# Designing a minibinder for a helical face of 4-carboxymuconolactone decarboxylase

The most distinctive feature of this site is an arginine on a helix that also carries leucine and phenylalanine: a positive charge set among greasy neighbors. A binder has to satisfy both characters at once. The target is 4-carboxymuconolactone decarboxylase from Pseudomonadota, a bacterial enzyme family involved in breaking down aromatic compounds. The binder is a 90-residue helical minibinder.

Nothing described here was made or tested in a laboratory; the structures and the effects on binding are all computed.

Target sequence: MTAWAWGFGWSDDAIDVTTRSLMNLAMIGALGQMHEWKIHCRAAMNANGVTKEQVRAAIHVVAIYCGVPRALECFRVAQEVMAEQAAN

Starting binder: EKFKLSKKAKEKLEKLVKKLKKLIEEAKNSNDSSISVSEIVDMAFEILEEALKDLPEESQYEIFDEFFDAFFDNGINIVIVVEKLIELLR

A model of the two together, with the target as the first chain:
């Protein structure tokens, strides 16, 4: 995901920043870009109001539409992010 | 059995599970649990991936759907998921 897409400054109220972060997690997860997925998961939870339950829901969408192996990659990375937060 | 694995696949998984249990025991006896936890998590994911990849896609989704939501939502770590999967495959 490019920096301009992340910092996208449109005044469109149809999709708030939390929802956009969740859409990004689903899309990046589908692409299998786990380095980017980790960065976005960390930012989603730390800055964009995404809850743990919402991360789970995004990974479940990946499992349904992209397959379980891809969703497990996301799950492993999500556990790493949550372990980082618990260590703090 | 709900999920069918070949005899050789079961033997491989049993060996990986024994190795995981040994790592967990070593972590309990160590002063540096943070490093041991990381190795345990990595091994647990390897076991889960190995168990699922040899199953039909429908079976993979059933295991994912049955266990992932409950374990993820309740903060249950991947080691518990692996232990439950092993019980199902016995």
């Amino acid at each position: 995901m490019t920096a301009w897409a992340w910092g996208f400054g449109w005044s469109d109220d149809a999709i708030d920043v939390t929802t956009r972060s969740l859409m990004n997690l689903a899309m990046i997860g589908a692409l299998g870009q786990m380095h980017e997925w980790k960065i976005h998961c960390r930012a989603a939870m730390n800055a964009n109001g995404v809850t743990k339950e919402q991360v789970r829901a995004a990974i479940h969408v990946v499992a349904i539409y992209c397959g379980v192996p891809r969703a497990l990659e996301c799950f492993r990375v999500a556990q790493e992010v949550m372990a980082e937060q618990a260590a703090n | 059995e709900k999920f069918k694995l070949s005899k050789k696949a079961k033997e491989k998984l049993e060996k990986l599970v024994k190795k995981l249990k040994k790592l967990i025991e070593e972590a309990k006896n160590s002063n540096d649990s943070s490093i041991s936890v990381s190795e345990i998590v990595d091994m647990a994911f390897e076991i889960l991936e190995e168990a699922l990849k040899d199953l039909p896609e429908e079976s993979q989704y059933e295991i994912f759907d049955e266990f992932f939501d409950a374990f993820f939502d309740n903060g249950i770590n991947i080691v518990i998921v692996v232990e439950k999967l092993i019980e199902l495959l016995r």

The arginine is Arg76. Around it lie the target's Val68, Pro69, Leu72, Phe75, Gln79 and Met82, with Lys52, Arg56, Ile59, His60, Ala63 and Ile64 on nearby helical surface. The starting binder had no reliable predicted placement here, so its contacts could not be read. Each mutant below was compared with the baseline, the best design up to that point.

## F45E + D69N

This mutant changed Phe45 on the binder's helix 2 to glutamate and Asp69 on helix 3 to asparagine. Computed binding went down, and the starting design remained the baseline. Neither design had a dependable pose, so contacts cannot explain the drop. Trading a large aromatic ring for a charged side chain may have cost greasy surface, but D69N came along with it, and the two effects cannot be separated.

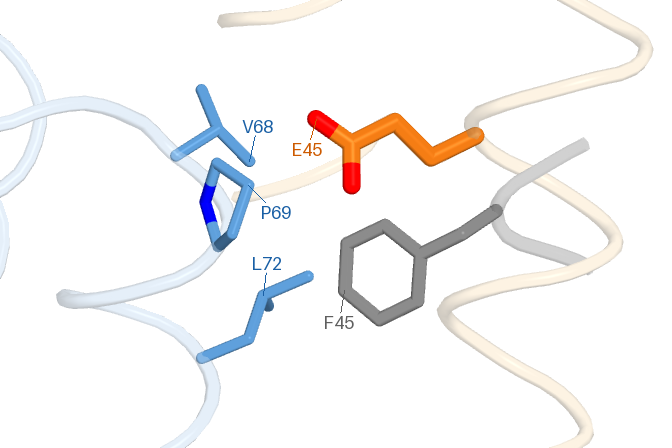
F45E, old side chain gray and new one orange, with the target's Val68, Pro69 and Leu72 in blue; the old binder is laid onto the new pose. Here and below, any dashes link polar atoms that lie close in one sampled model; the discussion ignores those that don't recur across predictions.

## E46D + L52I + F71W

Two mutations fell on helix 2, E46D and L52I, and one on helix 3, F71W. The calculation favored the trio, which became the new baseline. A readable pose now appeared: Asp46 formed a salt bridge with the target's Arg76, Ile52 rested against Val68 and Leu72, and Trp71 covered Phe75, Ala78, Gln79 and Met82. Tryptophan's larger aromatic surface may have helped, though the three mutations share the credit.

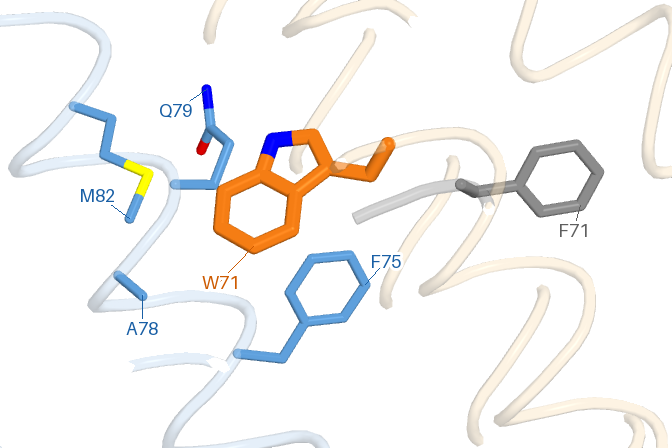
F71W, with the target's Phe75, Ala78, Gln79 and Met82.

## I52A

Here a single mutation trimmed the binder's Ile52 to alanine. Computed binding went down, so the baseline kept its isoleucine. Ile52 had been touching the target's Val68 and Leu72; with alanine, the confident pose disappeared. Because nothing else changed, the loss belongs to this position. Alanine probably offers too little nonpolar surface for those two neighbors.

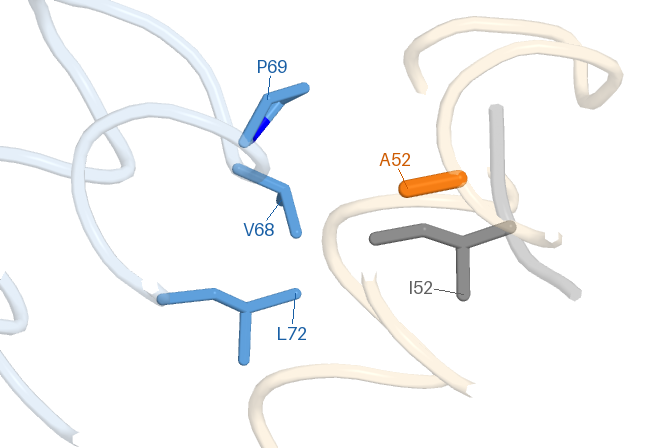
I52A, with the target's Val68, Pro69 and Leu72.

## F68M

Another lone mutation replaced Phe68, on helix 3 of the binder, with methionine. It was favored by the calculation and entered the baseline. Phe68 had lain against the target's Arg56, Ile59 and Phe75; Met68 kept Arg56 and Phe75, while the binder's Phe64 picked up Ile59. The binder's Tyr61 also switched its hydrogen bond from the backbone of Ala63 to His60. Methionine's flexible, unbranched chain may fit this mixed surface more easily than a rigid ring.

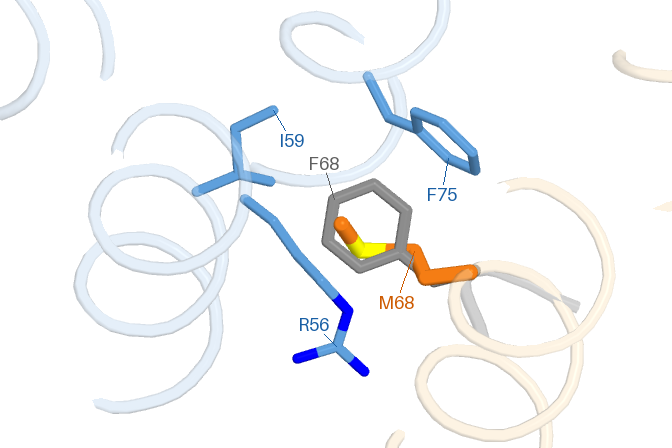
F68M, with the target's Arg56, Ile59 and Phe75.

## E49H + F72M

This mutant paired E49H on helix 2 with F72M on helix 3. Computed binding went down, and the baseline stood. Glu49 had touched the target's Leu72 and formed a salt bridge with Arg76; His49 kept Leu72 and reached Pro69, but the salt bridge was gone. Met72 still covered Lys52 and Arg56 and added Glu53. The likelier culprit is the missing negative charge opposite Arg76, although F72M cannot be cleared.

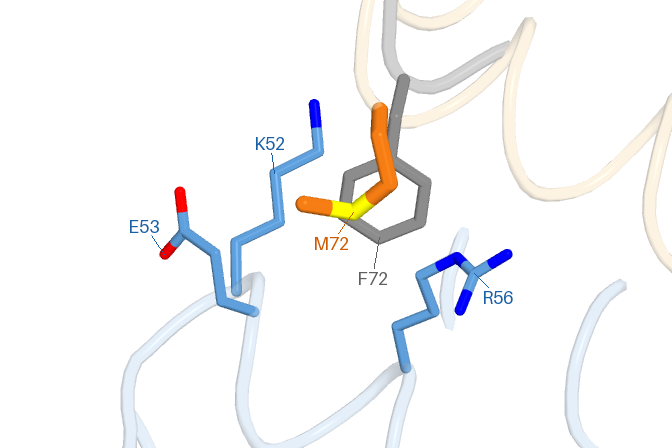
F72M, with the target's Lys52, Glu53 and Arg56.

## V41F + I52W + Q60H

Three binder side chains changed together: V41F and I52W on helix 2, and Q60H on helix 3. The drop in computed binding was large, and the baseline was retained. Val41 had rested on the target's Gln79, and both Ile52 and Gln60 on Val68. The mutant had no trustworthy pose, so none of these contacts could be traced. Crowding by the bulkier rings is a plausible reason, but the mutations were not tried separately.

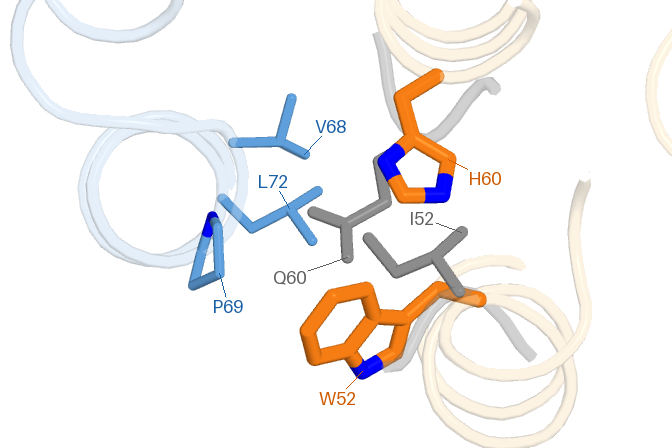
I52W and Q60H, with the target's Val68, Pro69 and Leu72.

## D42F + E49S + F64M

D42F and E49S altered helix 2, while F64M altered helix 3. The calculation strongly disfavored the combination, leaving the baseline in place. Asp42 and Glu49 had each formed a salt bridge with the target's Arg76, and Phe64 had touched Ile59, Ala63, Val68, Ala71, Leu72 and Phe75. The confident pose vanished with the changes. Removing two negative charges near Arg76 probably hurt, but so might the loss of Phe64's broad ring.

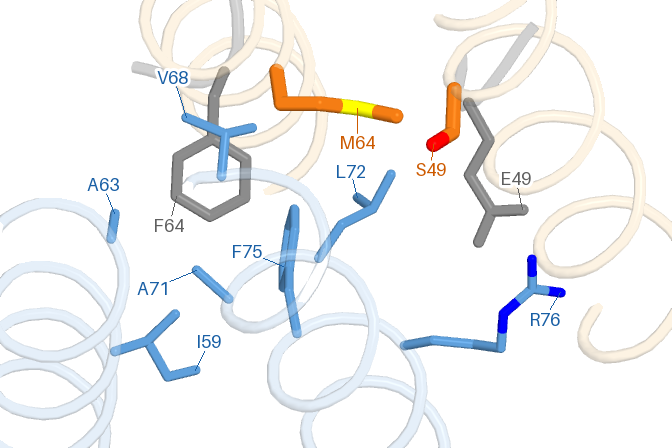
F64M and E49S, with the target's Ile59, Ala63, Val68, Ala71, Leu72, Phe75 and Arg76; the mutant is laid onto the earlier design's pose.

## F45Y + Y61L + F72V

This mutant combined F45Y on helix 2 with Y61L and F72V on helix 3. Computed binding went down, and the baseline did not move. Tyr45 kept all of Phe45's neighbors: the target's Leu72, Phe75, Arg76 and Gln79. Leu61 lost the hydrogen bond to His60 and the contact with Ile64, holding on to Ala63 and Val68. Val72 exchanged side-chain contact with Lys52 for a backbone hydrogen bond to it, and touched Glu53 and Arg56.

Elsewhere, the binder's Asp65 gained a hydrogen bond to His60 and Trp71 gained contact with Lys52, but Glu49 lost its salt bridge with Arg76. That lost charge pairing may have contributed.

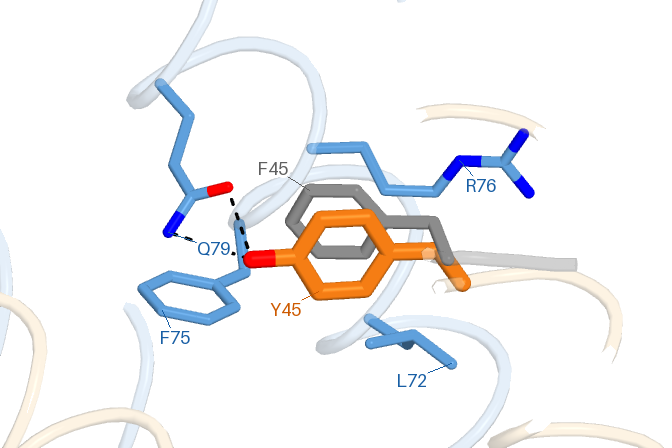
F45Y, with the target's Leu72, Phe75, Arg76 and Gln79.

## D42L + D46R

Both mutations replaced acids on the binder's helix 2, D42L with a greasy side chain and D46R with a positive one. Computed binding fell sharply, so the acids stayed in the baseline. Each had made a salt bridge with the target's Arg76, and no confident pose survived their replacement. Like charges repel, so an arginine facing Arg76 is a likely problem; how much D42L added is unknown.

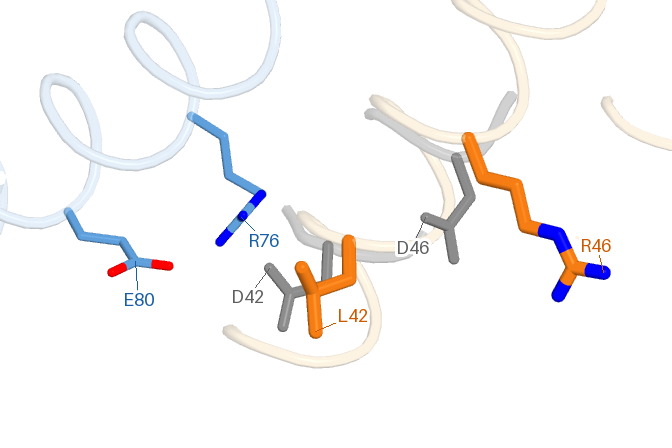
D42L and D46R, with the target's Arg76 and Glu80.

## Y61F + F72D

On helix 3, Y61F removed a hydroxyl while F72D swapped an aromatic ring for an acid. Computed binding went up, and the pair entered the baseline. Phe61 gave up Tyr61's hydrogen bond and contact with the target's His60, yet kept Ala63, Ile64 and Val68. Asp72 made only loose contact with Lys52 and Met82.

Trp71 shifted toward Lys52, Arg56 and Ala78, leaving Gln79; Val41 also lost Gln79, and Phe67 lost Phe75. A less polar ring may suit the mostly nonpolar surroundings of position 61. The contacts give no clear reason for F72D to help.

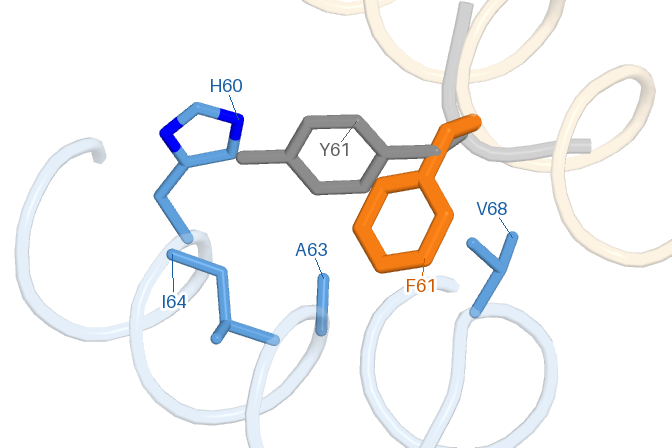
Y61F, with the target's His60, Ala63, Ile64 and Val68.

## I76A

One mutation shortened the binder's Ile76, which sits in a loop, to alanine. The calculation disfavored it, and the isoleucine stayed. Ile76 had touched the target's Phe75 and Gln79 and made a backbone hydrogen bond to Gln79; Ala76 held no lasting contact. The binder's Phe67 regained Phe75, while Phe45 lost Leu72. Alanine's small side chain probably left too little greasy surface at this edge.

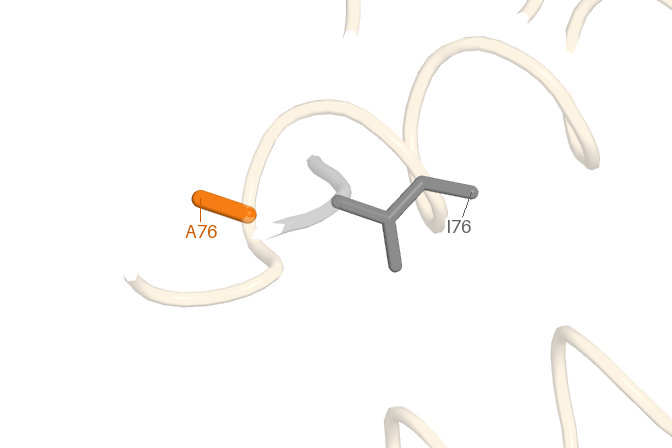
I76A, with the old binder laid onto the new pose; no target residue is close enough to be drawn.

## K53N + D72F

K53N changed a helix 2 residue, and D72F put phenylalanine back on helix 3. Computed binding went up, giving a new baseline. Position 53 had no lasting target contact before or after. Phe72, by contrast, covered the target's Lys52, Arg56, Phe75 and Met82, where Asp72 had made only loose contact.

The binder's Trp71 returned to Gln79 and released Lys52 and Arg56, Phe67 regained Phe75, and Asp42 lost a backbone hydrogen bond to Arg76. Phe72's broad nonpolar surface is the likeliest source of the gain. The earlier rise with F72D need not conflict, since it came together with Y61F.

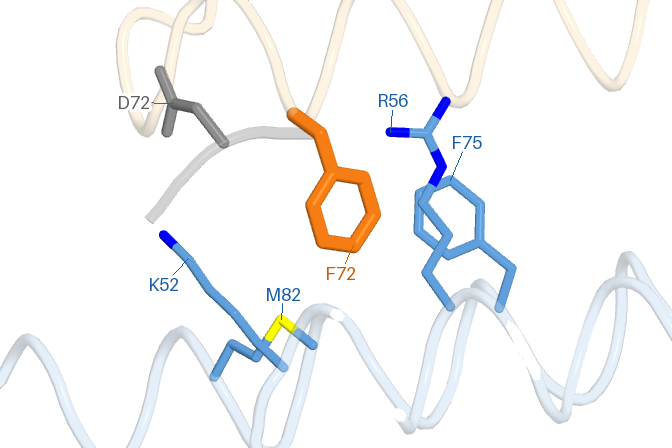
D72F, with the target's Lys52, Arg56, Phe75 and Met82.

## D42N + M68L + N77D

This mutant joined D42N on helix 2, M68L on helix 3 and N77D in a loop. Computed binding went down by a wide margin, and the baseline was kept. The contacts hardly explain it: position 42 stayed loosely near the target's Arg76, Leu68 kept Arg56 and Phe75, and position 77 touched nothing steadily. The binder's Asp73 even gained a salt bridge with Arg56. Losing Asp42's negative charge near Arg76 is one possible factor.

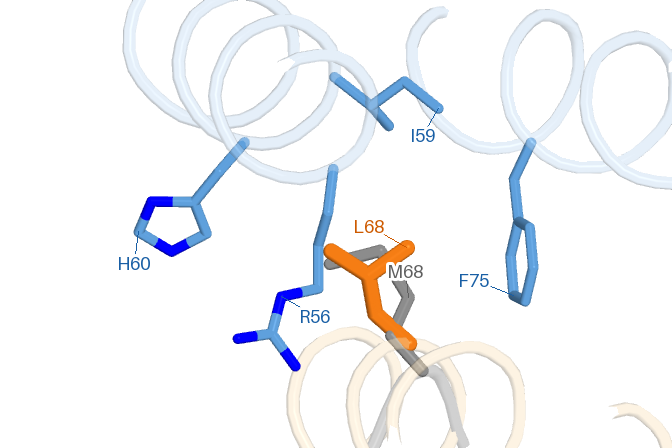
M68L, with the target's Arg56, Ile59, His60 and Phe75.

## D65E + W71F

Both mutations were on helix 3: D65E lengthened an acid, and W71F replaced the indole with a smaller ring. Computed binding went down, so neither was adopted. Glu65 preserved the hydrogen bond to the target's His60, and Phe71 still touched Phe75 and Gln79. The listed contacts therefore do not account for the loss, though Phe71 does offer less aromatic surface.

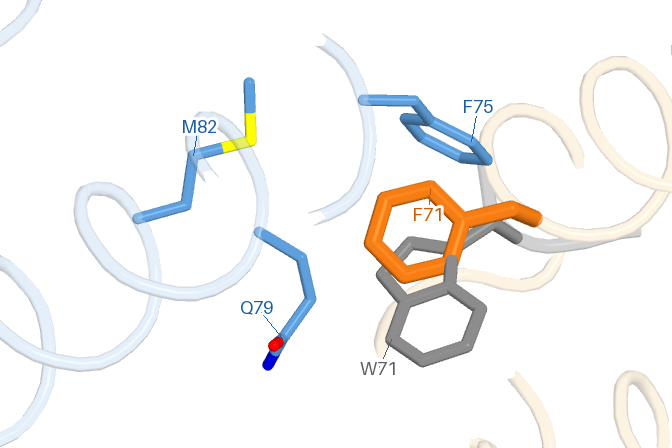
W71F, with the target's Phe75, Gln79 and Met82.

## V41I + M68L

V41I added a little bulk on helix 2, while M68L put a branched side chain on helix 3. The calculation disfavored the pair strongly, and the baseline remained. Ile41 kept the target's Gln79. Leu68 kept Arg56 and Phe75 and even added His60. Nothing in these contacts explains so large a drop.

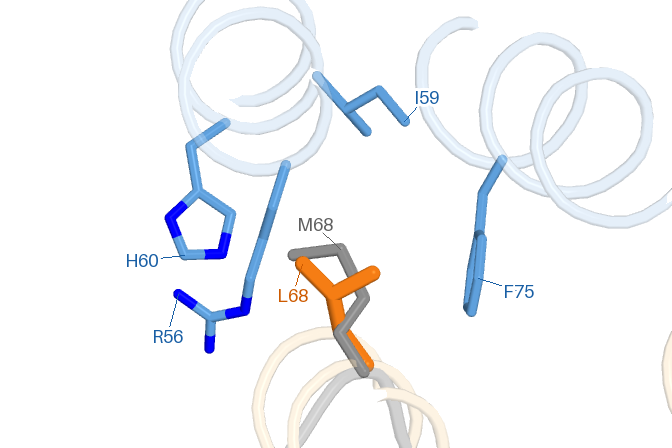
M68L, with the target's Arg56, Ile59, His60 and Phe75.

## F64L + M68L + W71F

Three helix 3 residues changed here: F64L, M68L and W71F. Computed binding dropped steeply, and the baseline held. Leu64 kept only Val68 of the six target residues Phe64 had touched. Leu68 added Ile59 to Arg56 and Phe75, and Phe71 added Met82 to Phe75 and Gln79.

The binder's Phe72 also gained Val55 and Ile59, and Asp42 regained its backbone hydrogen bond to Arg76. These gains did not compensate. Leucine's smaller surface at position 64 is a reasonable suspect, but not an isolated one.

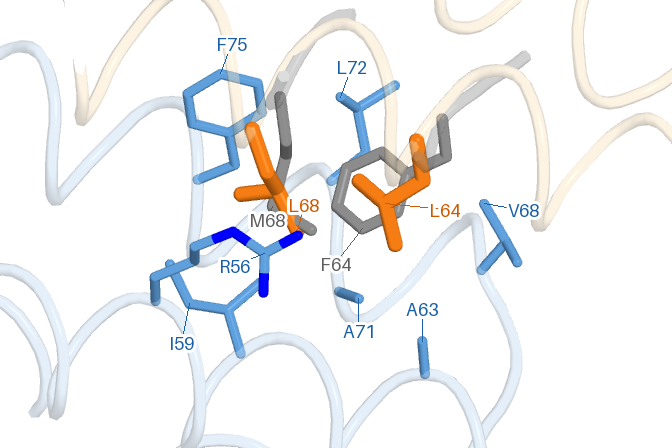
F64L and M68L, with the target's Arg56, Ile59, Ala63, Val68, Ala71, Leu72 and Phe75.

## M68L + L88I

M68L appeared on helix 3 alongside L88I on helix 4. Computed binding went down, and the baseline was unchanged. Leu68 kept the target's Arg56 and Phe75, and position 88 had no steady contact in either design. Nearby, the binder's Trp71 traded Gln79 for Met82, Phe72 gave up Lys52 and Phe75 for Glu53, and Ile76 gained Ala86. The weakened Phe72 contacts may matter, but what set off the shift is unclear.

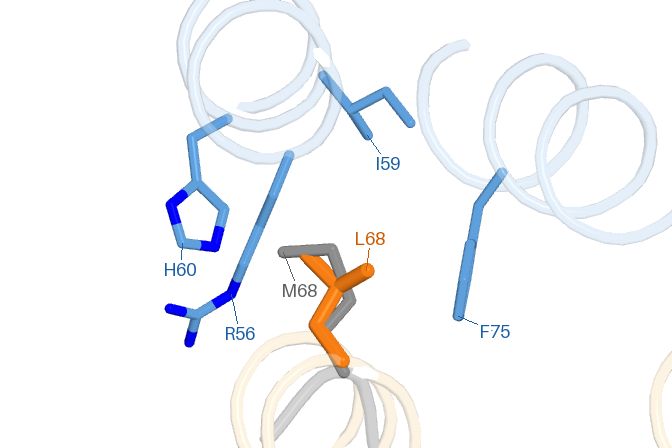
M68L, with the target's Arg56, Ile59, His60 and Phe75.

## The best design

The overall best was the K53N + D72F mutant. Relative to the start, it carries E46D, L52I, K53N, Y61F, F68M and F71W, with position 72 back to phenylalanine. Its computed binding was far better than the starting design's, and its predicted interface is confident.

Final binder: EKFKLSKKAKEKLEKLVKKLKKLIEEAKNSNDSSISVSEIVDMAFDILEEAINDLPEESQFEIFDEFMDAWFDNGINIVIVVEKLIELLR

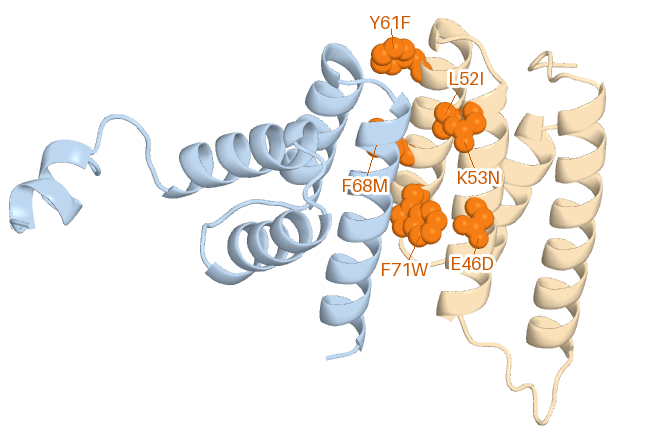
The whole final complex, target pale blue and binder pale orange, with side chains that differ from the start as orange spheres.

## What this target wants from a binder

The predictions favor negative charge facing the target's Arg76. In the final model, Asp46 and Glu49 supply it through salt bridges. Every mutant that removed an acid at position 42, 46 or 49 scored worse, apart from the conservative E46D, although each loss came in a combination. Putting a positive charge there looks especially unwise.

Around that charge, the predictions favor fitted greasy surface. Position 52 wants a mid-sized side chain: isoleucine served, alanine alone was worse, and tryptophan failed in company. Phe64 spans Ile59 through Phe75, and both smaller replacements accompanied large losses. Phe45 is best left alone, and Phe61 suits its nonpolar neighbors. Ile76 is worth keeping, since alanine by itself was disfavored.

Toward Arg56, Phe75 and Met82, the predictions favor Met68, Trp71 and Phe72. Methionine beat phenylalanine at position 68 in a direct comparison, and every mutant carrying leucine there did worse, though never with leucine alone. Tryptophan at 71 outperformed phenylalanine only in combinations. At 72, phenylalanine has the best support, with some doubt left by the aspartate mutant's earlier rise.